# Fitting a minibinder to PhnH, side chain by side chain

How do you cover a greasy patch of protein when charged side chains crowd its edges? A binder has to bury the nonpolar surface while leaving each nearby charge with a partner or with water. That was the problem posed by this site on PhnH, a subunit of alpha-D-ribose 1-methylphosphonate 5-triphosphate synthase from Thermodesulfobacteriota.

The target sequence: MTSQALLHQEEITQHTVFRALLQATSRPGTLQRLPVAPQATPLFSLLDCLLDPEVSFSLAAPDLQLGDAIRQRWGAAECAVEAAGFFIAPQGRSYGQLERLSRGTPEYPDRGATVIYQVESFAPGGLTPLLSGPGIKDRLRVSIHGLDPAELPLLRLVNSEFPLGVDAILLSPGGELLCIPRSTEIGD

The starting minibinder, 64 residues with three helices: SRRKQWEQLKQFLTRIIQAIKEFRKASDDEFDEEIAYYYSEFSDDFGFFDLSDFTDFVEEFAFD

This is the structural model for those sequences.
Amino acid sequence: MTSQALLHQEEITQHTVFRALLQATSRPGTLQRLPVAPQATPLFSLLDCLLDPEVSFSLAAPDLQLGDAIRQRWGAAECAVEAAGFFIAPQGRSYGQLERLSRGTPEYPDRGATVIYQVESFAPGGLTPLLSGPGIKDRLRVSIHGLDPAELPLLRLVNSEFPLGVDAILLSPGGELLCIPRSTEIGD
Amino acid sequence: SRRKQWEQLKQFLTRIIQAIKEFRKASDDEFDEEIAYYYSEFSDDFGFFDLSDFTDFVEEFAFD
């Protein structure tokens, strides 16, 4: 494959990943699927779309190998959770750290952190929150396996003062994508 | 990367929601002007994306 063909494929992949993210954020709770890029994981496909040298990240649990890979691949700065633009939780768990994330300001809501949870699946069962709010017709019950149950009340708390909040992206190993933005109400 | 587009999407969706909440307190003319402003700003910054996907978002939000 030529160098120009590789650059075109990368551009097409990033565009397709962003469209899936846009659809999932505009229609919270709906499942979207990331394209399977050769030699890439779904997490790295998402990060390739979102990370560059101007952003910061923090990992929910220490992981030197993952942290090094992210810094080497995209040049993003690893930092304390309070300063992170992206917070990555590979085991569906923030360990209570969601409360420490930046929630932005009314003038700059884009400065609120983006949380990326790796979860196990969206098959029926598991956690079954009832979602409502902008982009949801009426109400939508979703199923999530591999998210720590404590994360749902934490998301409610940090997003309780709209327009302040964080936006959550849930990603399965198969590349399924589900978003819970700050505007989404999480019920039982 | 699409980092700037992601930041703008977060801002756009937040501002649309803010505008709709203010619509429940303001006249239809003020609502139309606010929405037109944010659509214009979003469209300029997202020129390579199809915005038709947002029509459903705005309609469902405005009627819910």
């Amino acid at each position: 494959m030529t160098s120009q063909a590789l650059l075109h494929q990368e551009e097409i992949t990033q565009h397709t990943v962003f469209r899936a993210l846009l659809q999932a954020t505009s229609r919270p709770g709906t499942l979207q699927r990331l394209p399977v890029a050769p030699q890439a994981t779904p997490l790295f496909s998402l990060l390739d779309c979102l990370l560059d040298p101007e952003v910061s990240f923090s990992l929910a649990a220490p992981d030197l190998q993952l942290g090094d890979a992210i810094r080497q691949r995209w040049g993003a700065a690893e930092c304390a959770v309070e300063a992170a633009g992206f917070f990555i939780a590979p085991q569906g768990r923030s360990y209570g750290q969601l409360e420490r994330l930046s929630r932005g300001t009314p003038e700059y809501p884009d400065r609120g952190a983006t949380v990326i949870y790796q979860v196990e699946s969206f098959a029926p069962g598991g956690l079954t929150p009832l979602l409502s709010g902008p982009g949801i017709k009426d109400r939508l019950r979703v199923s999530i396996h591999g998210l720590d149950p404590a994360e749902l009340p934490l998301l409610r708390l940090v997003n309780s003062e709209f327009p302040l909040g964080v936006d959550a992206i849930l990603l399965s190993p198969g590349g399924e994508l589900l978003c819970i933005p700050r505007s989404t109400e999480i019920g039982d | 990367s699409r980092r700037k587009q992601w930041e703008q999407l977060k801002q756009f969706l937040t501002r649309i929601i803010q505008a709709i909440k203010e619509f429940r307190k303001a006249s239809d003319d003020e609502f139309d002007e606010e929405i037109a402003y944010y659509y214009s700003e979003f469209s300029d910054d997202f020129g390579f994306f199809d915005l038709s996907d947002f029509t459903d978002f705005v309609e469902e939000f405005a009627f819910d």

Every structure and binding effect here was computed, not measured. A script chose the replacements, and each mutant was built on the running best and compared with it.

## W6M

The first mutant carried W6M, in helix 1. Predicted binding was greatly diminished.

The binder's W6 had nestled among target residues F18, L21, T25, L50, F86 and I169, and hydrogen-bonded to the target's T114. With methionine, the binder could not be placed reliably. Methionine is also greasy, but it lacks tryptophan's broad ring and NH donor, and either loss may have mattered.

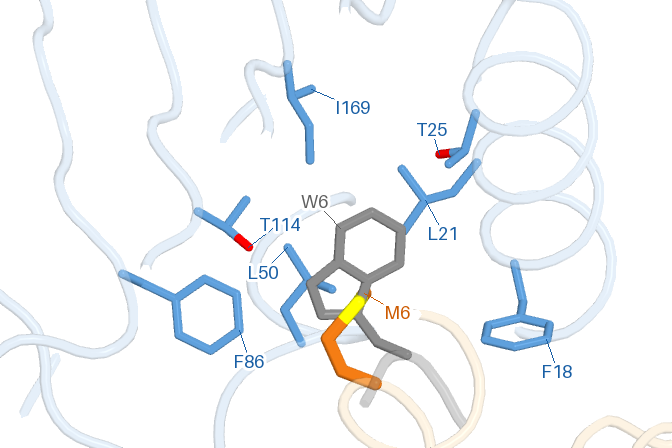
W6M, with the old side chain gray, the new one orange, and target residues including F18, L50 and T114 blue. Here and below, any dashes link polar atoms that lie close in one sampled model; the description keeps to bonds found in a majority of the models.

## R3E and D56L

So here's the deal with R3E plus D56L: this mutant was predicted to bind about the same, and was not kept.

In helix 1, R3 had formed salt bridges with the target's D52 and E54, where E3 now put like charges together. In helix 3, L56 gave up a salt bridge to target R27. New contacts elsewhere, including binder F46 against target L22, may have compensated.

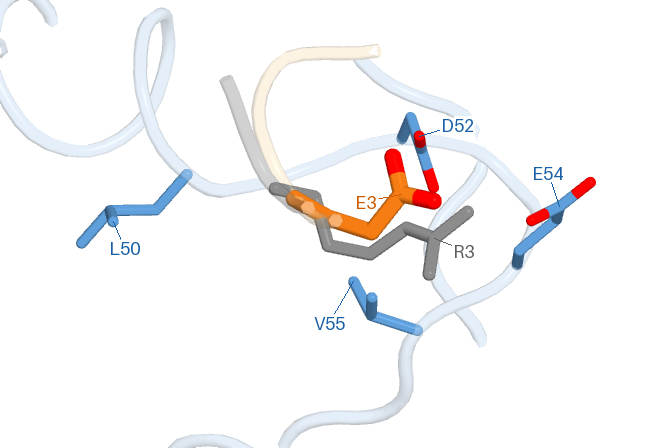
R3E beside target residues D52, E54 and V55.

## F48H

Carrying F48H in helix 2, the binder roughly matched the running best in predicted binding.

Both rings only grazed the target's H15, so there was apparently little to gain or lose in this pose. Phenylalanine stayed.

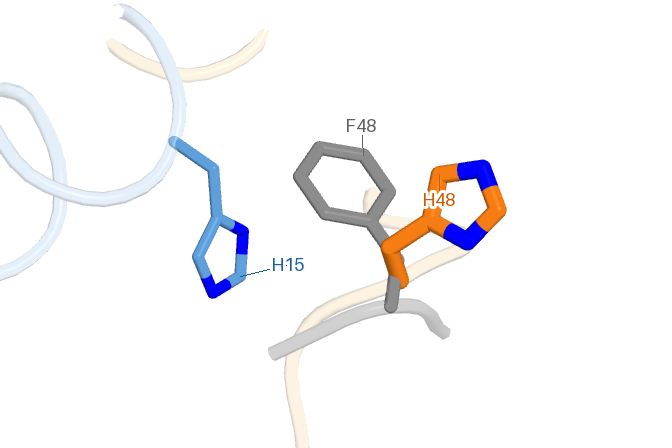
F48H near the target's H15.

## Q11R and T14Q

Next came Q11R and T14Q, both in helix 1. Modelled binding fell sharply.

Q11 had merely brushed the target's D110, while T14 sat against target P109, F162 and P163. The mutant yielded no trustworthy pose. A longer, polar glutamine may fit poorly among those rings, though the arginine could share the blame.

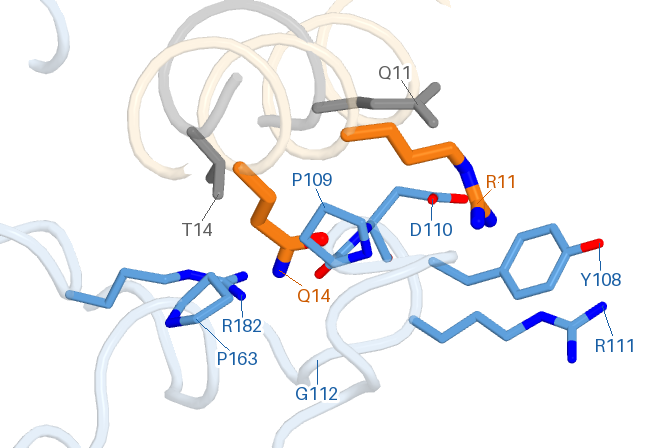
T14Q and Q11R laid onto the earlier design's pose, near target P109, D110 and P163.

## F49Y and F61A

The verdict on F49Y with F61A: predicted binding was about the same, so the starting design remained the running best.

In helix 2, F49 had leaned on the target's F18, whereas Y49 only skimmed target R19. In helix 3, A61 still reached target P134, suggesting that this contact did not require a large ring.

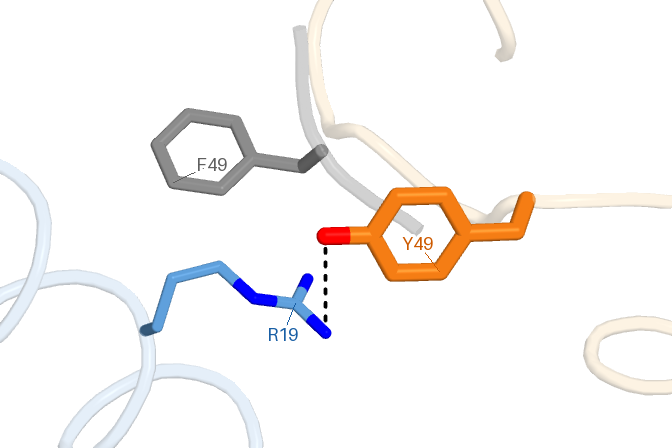
F49Y near target R19, with the old binder laid onto the new pose.

## F57W and D64Q

With F57W and D64Q, the binder was predicted to outperform the running best, and both were carried forward.

In helix 3, F57 had touched the target's S26, P134 and G135, of which W57 kept only S26. At the binder's tip, D64 had no lasting partner, but Q64 rested on target I136. Removing a charge may have eased that approach. Other contacts disappeared, however, and neither replacement can be credited alone.

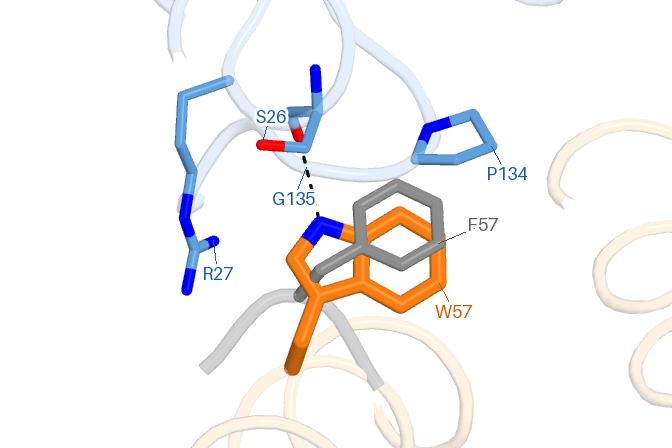
F57W with target residues S26, R27, P134 and G135.

## W57L

W57L then changed the new tryptophan alone. Computed binding weakened, so W57 stayed.

Leucine kept the contact with target S26 and added target P134, while binder W6 lost touch with target T25. The local contacts don't explain the decline, though a broad ring may cover this surface better than a branched chain.

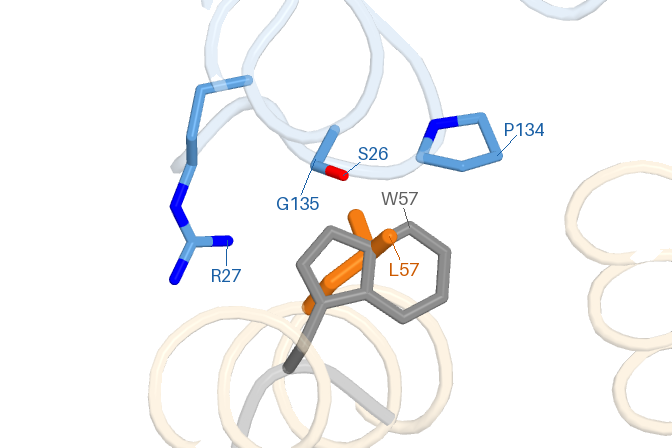
W57L beside target residues S26 and P134.

## F48A

Here's how F48A went: the mutant was predicted to bind better and became the running best.

By now, F48 lay against the target's L22. Alanine gave that up and scarcely reached target R19, so the contacts offer no direct explanation. Perhaps less bulk let helix 2 settle differently. The earlier, neutral histidine had retained a ring, although in a different background.

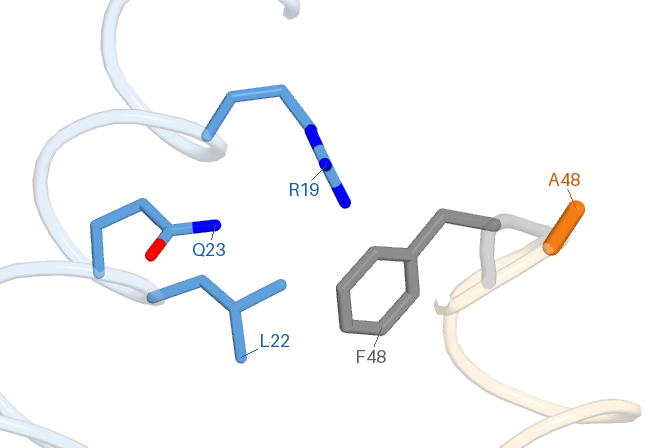
F48A near target residues R19, L22 and Q23.

## D45L and F49Y

Bearing D45L and F49Y in helix 2, the binder beat the running best in modelled binding. Both replacements were kept.

Neither position had held a steady contact just beforehand, and L45 still had none. Y49, however, lay against the target's H15, F18, R19 and L22, with a backbone hydrogen bond to R19. Binder D53 also gained a salt bridge to target R27.

Tyrosine's ring and polar tip plausibly suit this mixed surface. Yet F49Y had brought no gain alongside F61A, so its value may depend on the surrounding residues, and L45 may have contributed.

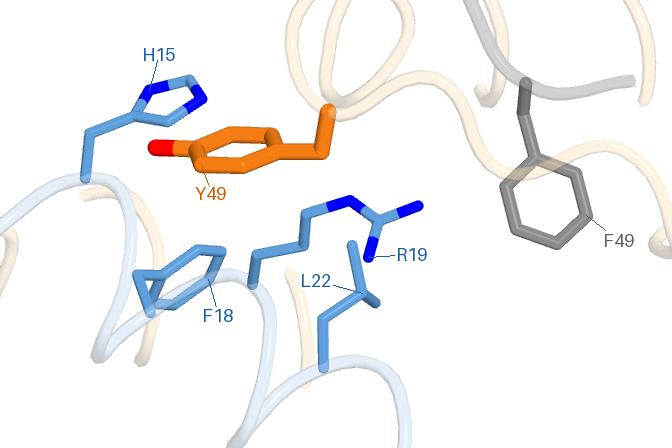
F49Y with target H15, F18, R19 and L22, the old binder laid onto the new pose.

## K4I

The next mutant carried K4I, in helix 1. Predicted binding was reduced.

Neither side chain steadily engaged the target, although the bridge from binder D53 to target R27 vanished. The effect was presumably indirect.

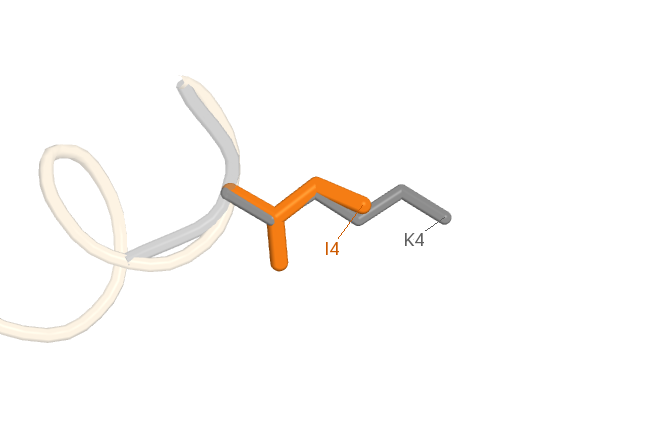
K4I, with no target residue close enough to draw.

## E7G and L13A

As for E7G with L13A, both in helix 1: this mutant was predicted to bind far worse.

Glycine removed a negative charge near the target's D110, which looks helpful, but alanine lost L13's contact with target T25. Binder W6 and L9 also shed some packing. The lost leucine, glycine's tendency to loosen helices, or both could have been responsible.

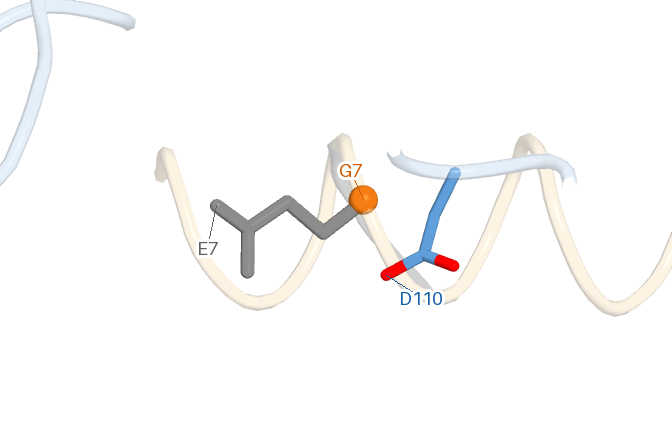
E7G beside the target's D110.

## W6M and I17F

With W6M and I17F in helix 1, the binder fell far short of the running best in computed binding.

W6 had filled its pocket, and I17 had touched the target's P134 and F162. No dependable pose emerged. Since W6M alone had done similar damage earlier, this said little about I17F.

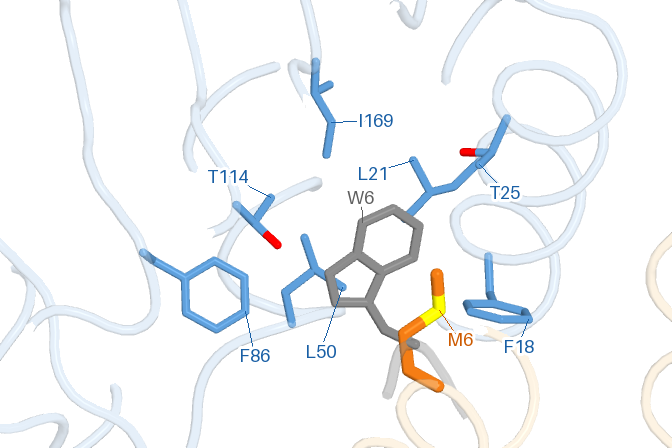
W6M laid onto the earlier design's pose, among target residues including F18, F86 and T114.

## L13V and D53E

Here L13V was paired with D53E. Modelled binding declined.

The shorter valine hardly reached the target's T25. In the loop before helix 3, the longer glutamate lost D53's salt bridge to target R27. Both preserved chemical character, which suggests that reach mattered at one or both positions.

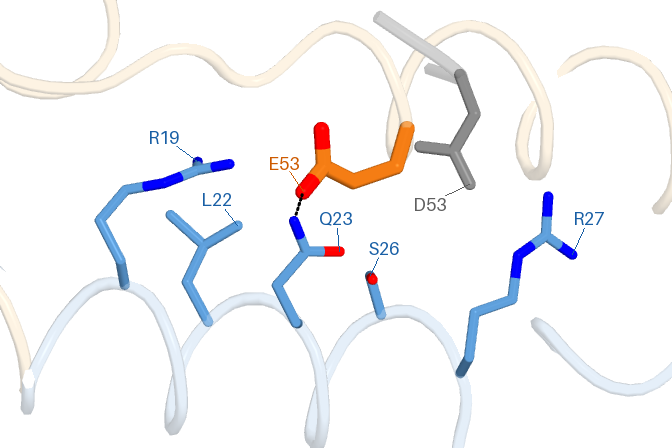
D53E near target residues Q23, S26 and R27.

## R3K and I17W

The upshot for R3K with I17W: predicted binding was much worse.

K3 kept a salt bridge to the target's E54 but lost the one to D52. W17 touched target P134 and F162, as isoleucine had, while the binder's S1 and R2 lost contacts. The bulky ring may have shifted helix 1, but this pair alone could not establish that.

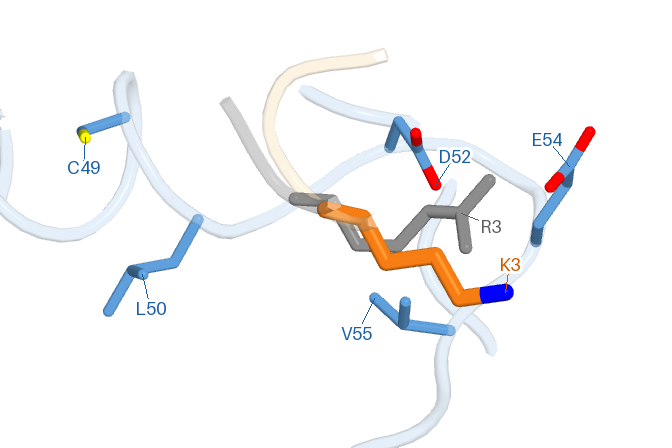
R3K with target residues D52, E54 and V55.

## R3K

Carrying R3K alone, the binder was about level with the running best in predicted binding, and arginine stayed.

Lysine traded the salt bridges for hydrogen bonds to the backbone of target D48 and L51. This tolerance points to I17W, alone or in combination, as the previous mutant's problem. Binder S1 and R2 lost contacts here too, so such losses were probably not the main cause.

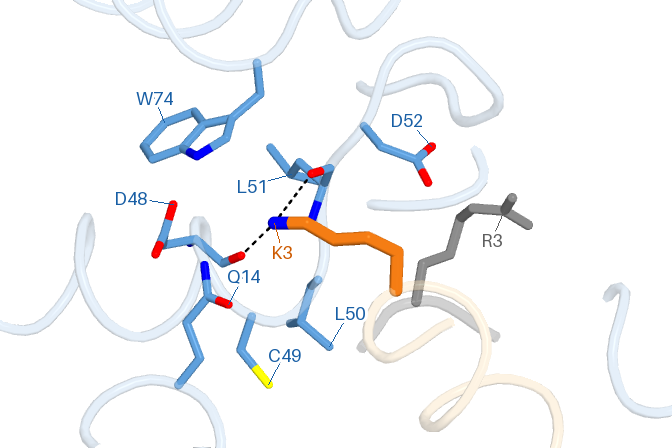
R3K near target residues D48, L51 and D52.

## The resulting design

The overall best combined D45L, F48A, F49Y, F57W and D64Q. It was predicted to bind far better than the start, with a confidently modelled interface.

Its sequence: SRRKQWEQLKQFLTRIIQAIKEFRKASDDEFDEEIAYYYSEFSDLFGAYDLSDFTDWVEEFAFQ

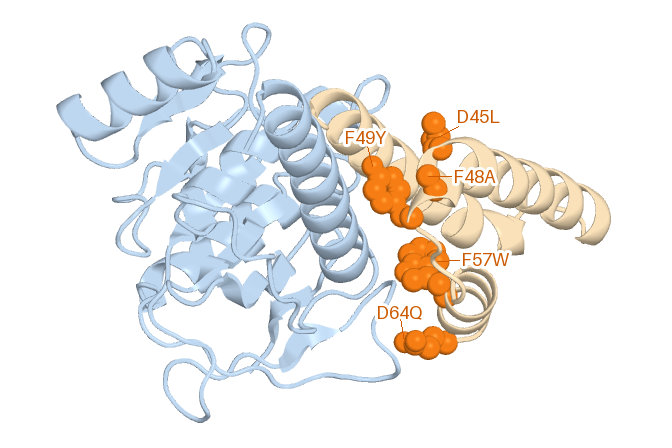
The final complex, with the target pale blue, the binder pale orange, and side chains that differ from the start as orange spheres.

## What PhnH wants from a binder

The predictions favor an interface anchored by helix 1, with tryptophan at position 6 filling the nonpolar pocket and hydrogen-bonding to target T114. They also support keeping the binder's modestly sized L13, T14 and I17, although that evidence came from paired replacements.

Around this anchor, they favor a small residue at binder position 48, tyrosine at 49 against the target's H15-to-L22 stretch (accompanied by L45), and tryptophan at 57 beside target S26 (accompanied by Q64). The binder's D53 supplies a salt bridge to target R27, while position 3 appears forgiving.

The replacements to avoid are methionine at 6, leucine at 57 and isoleucine at 4, and probably anything that shortens position 13 or greatly enlarges position 17.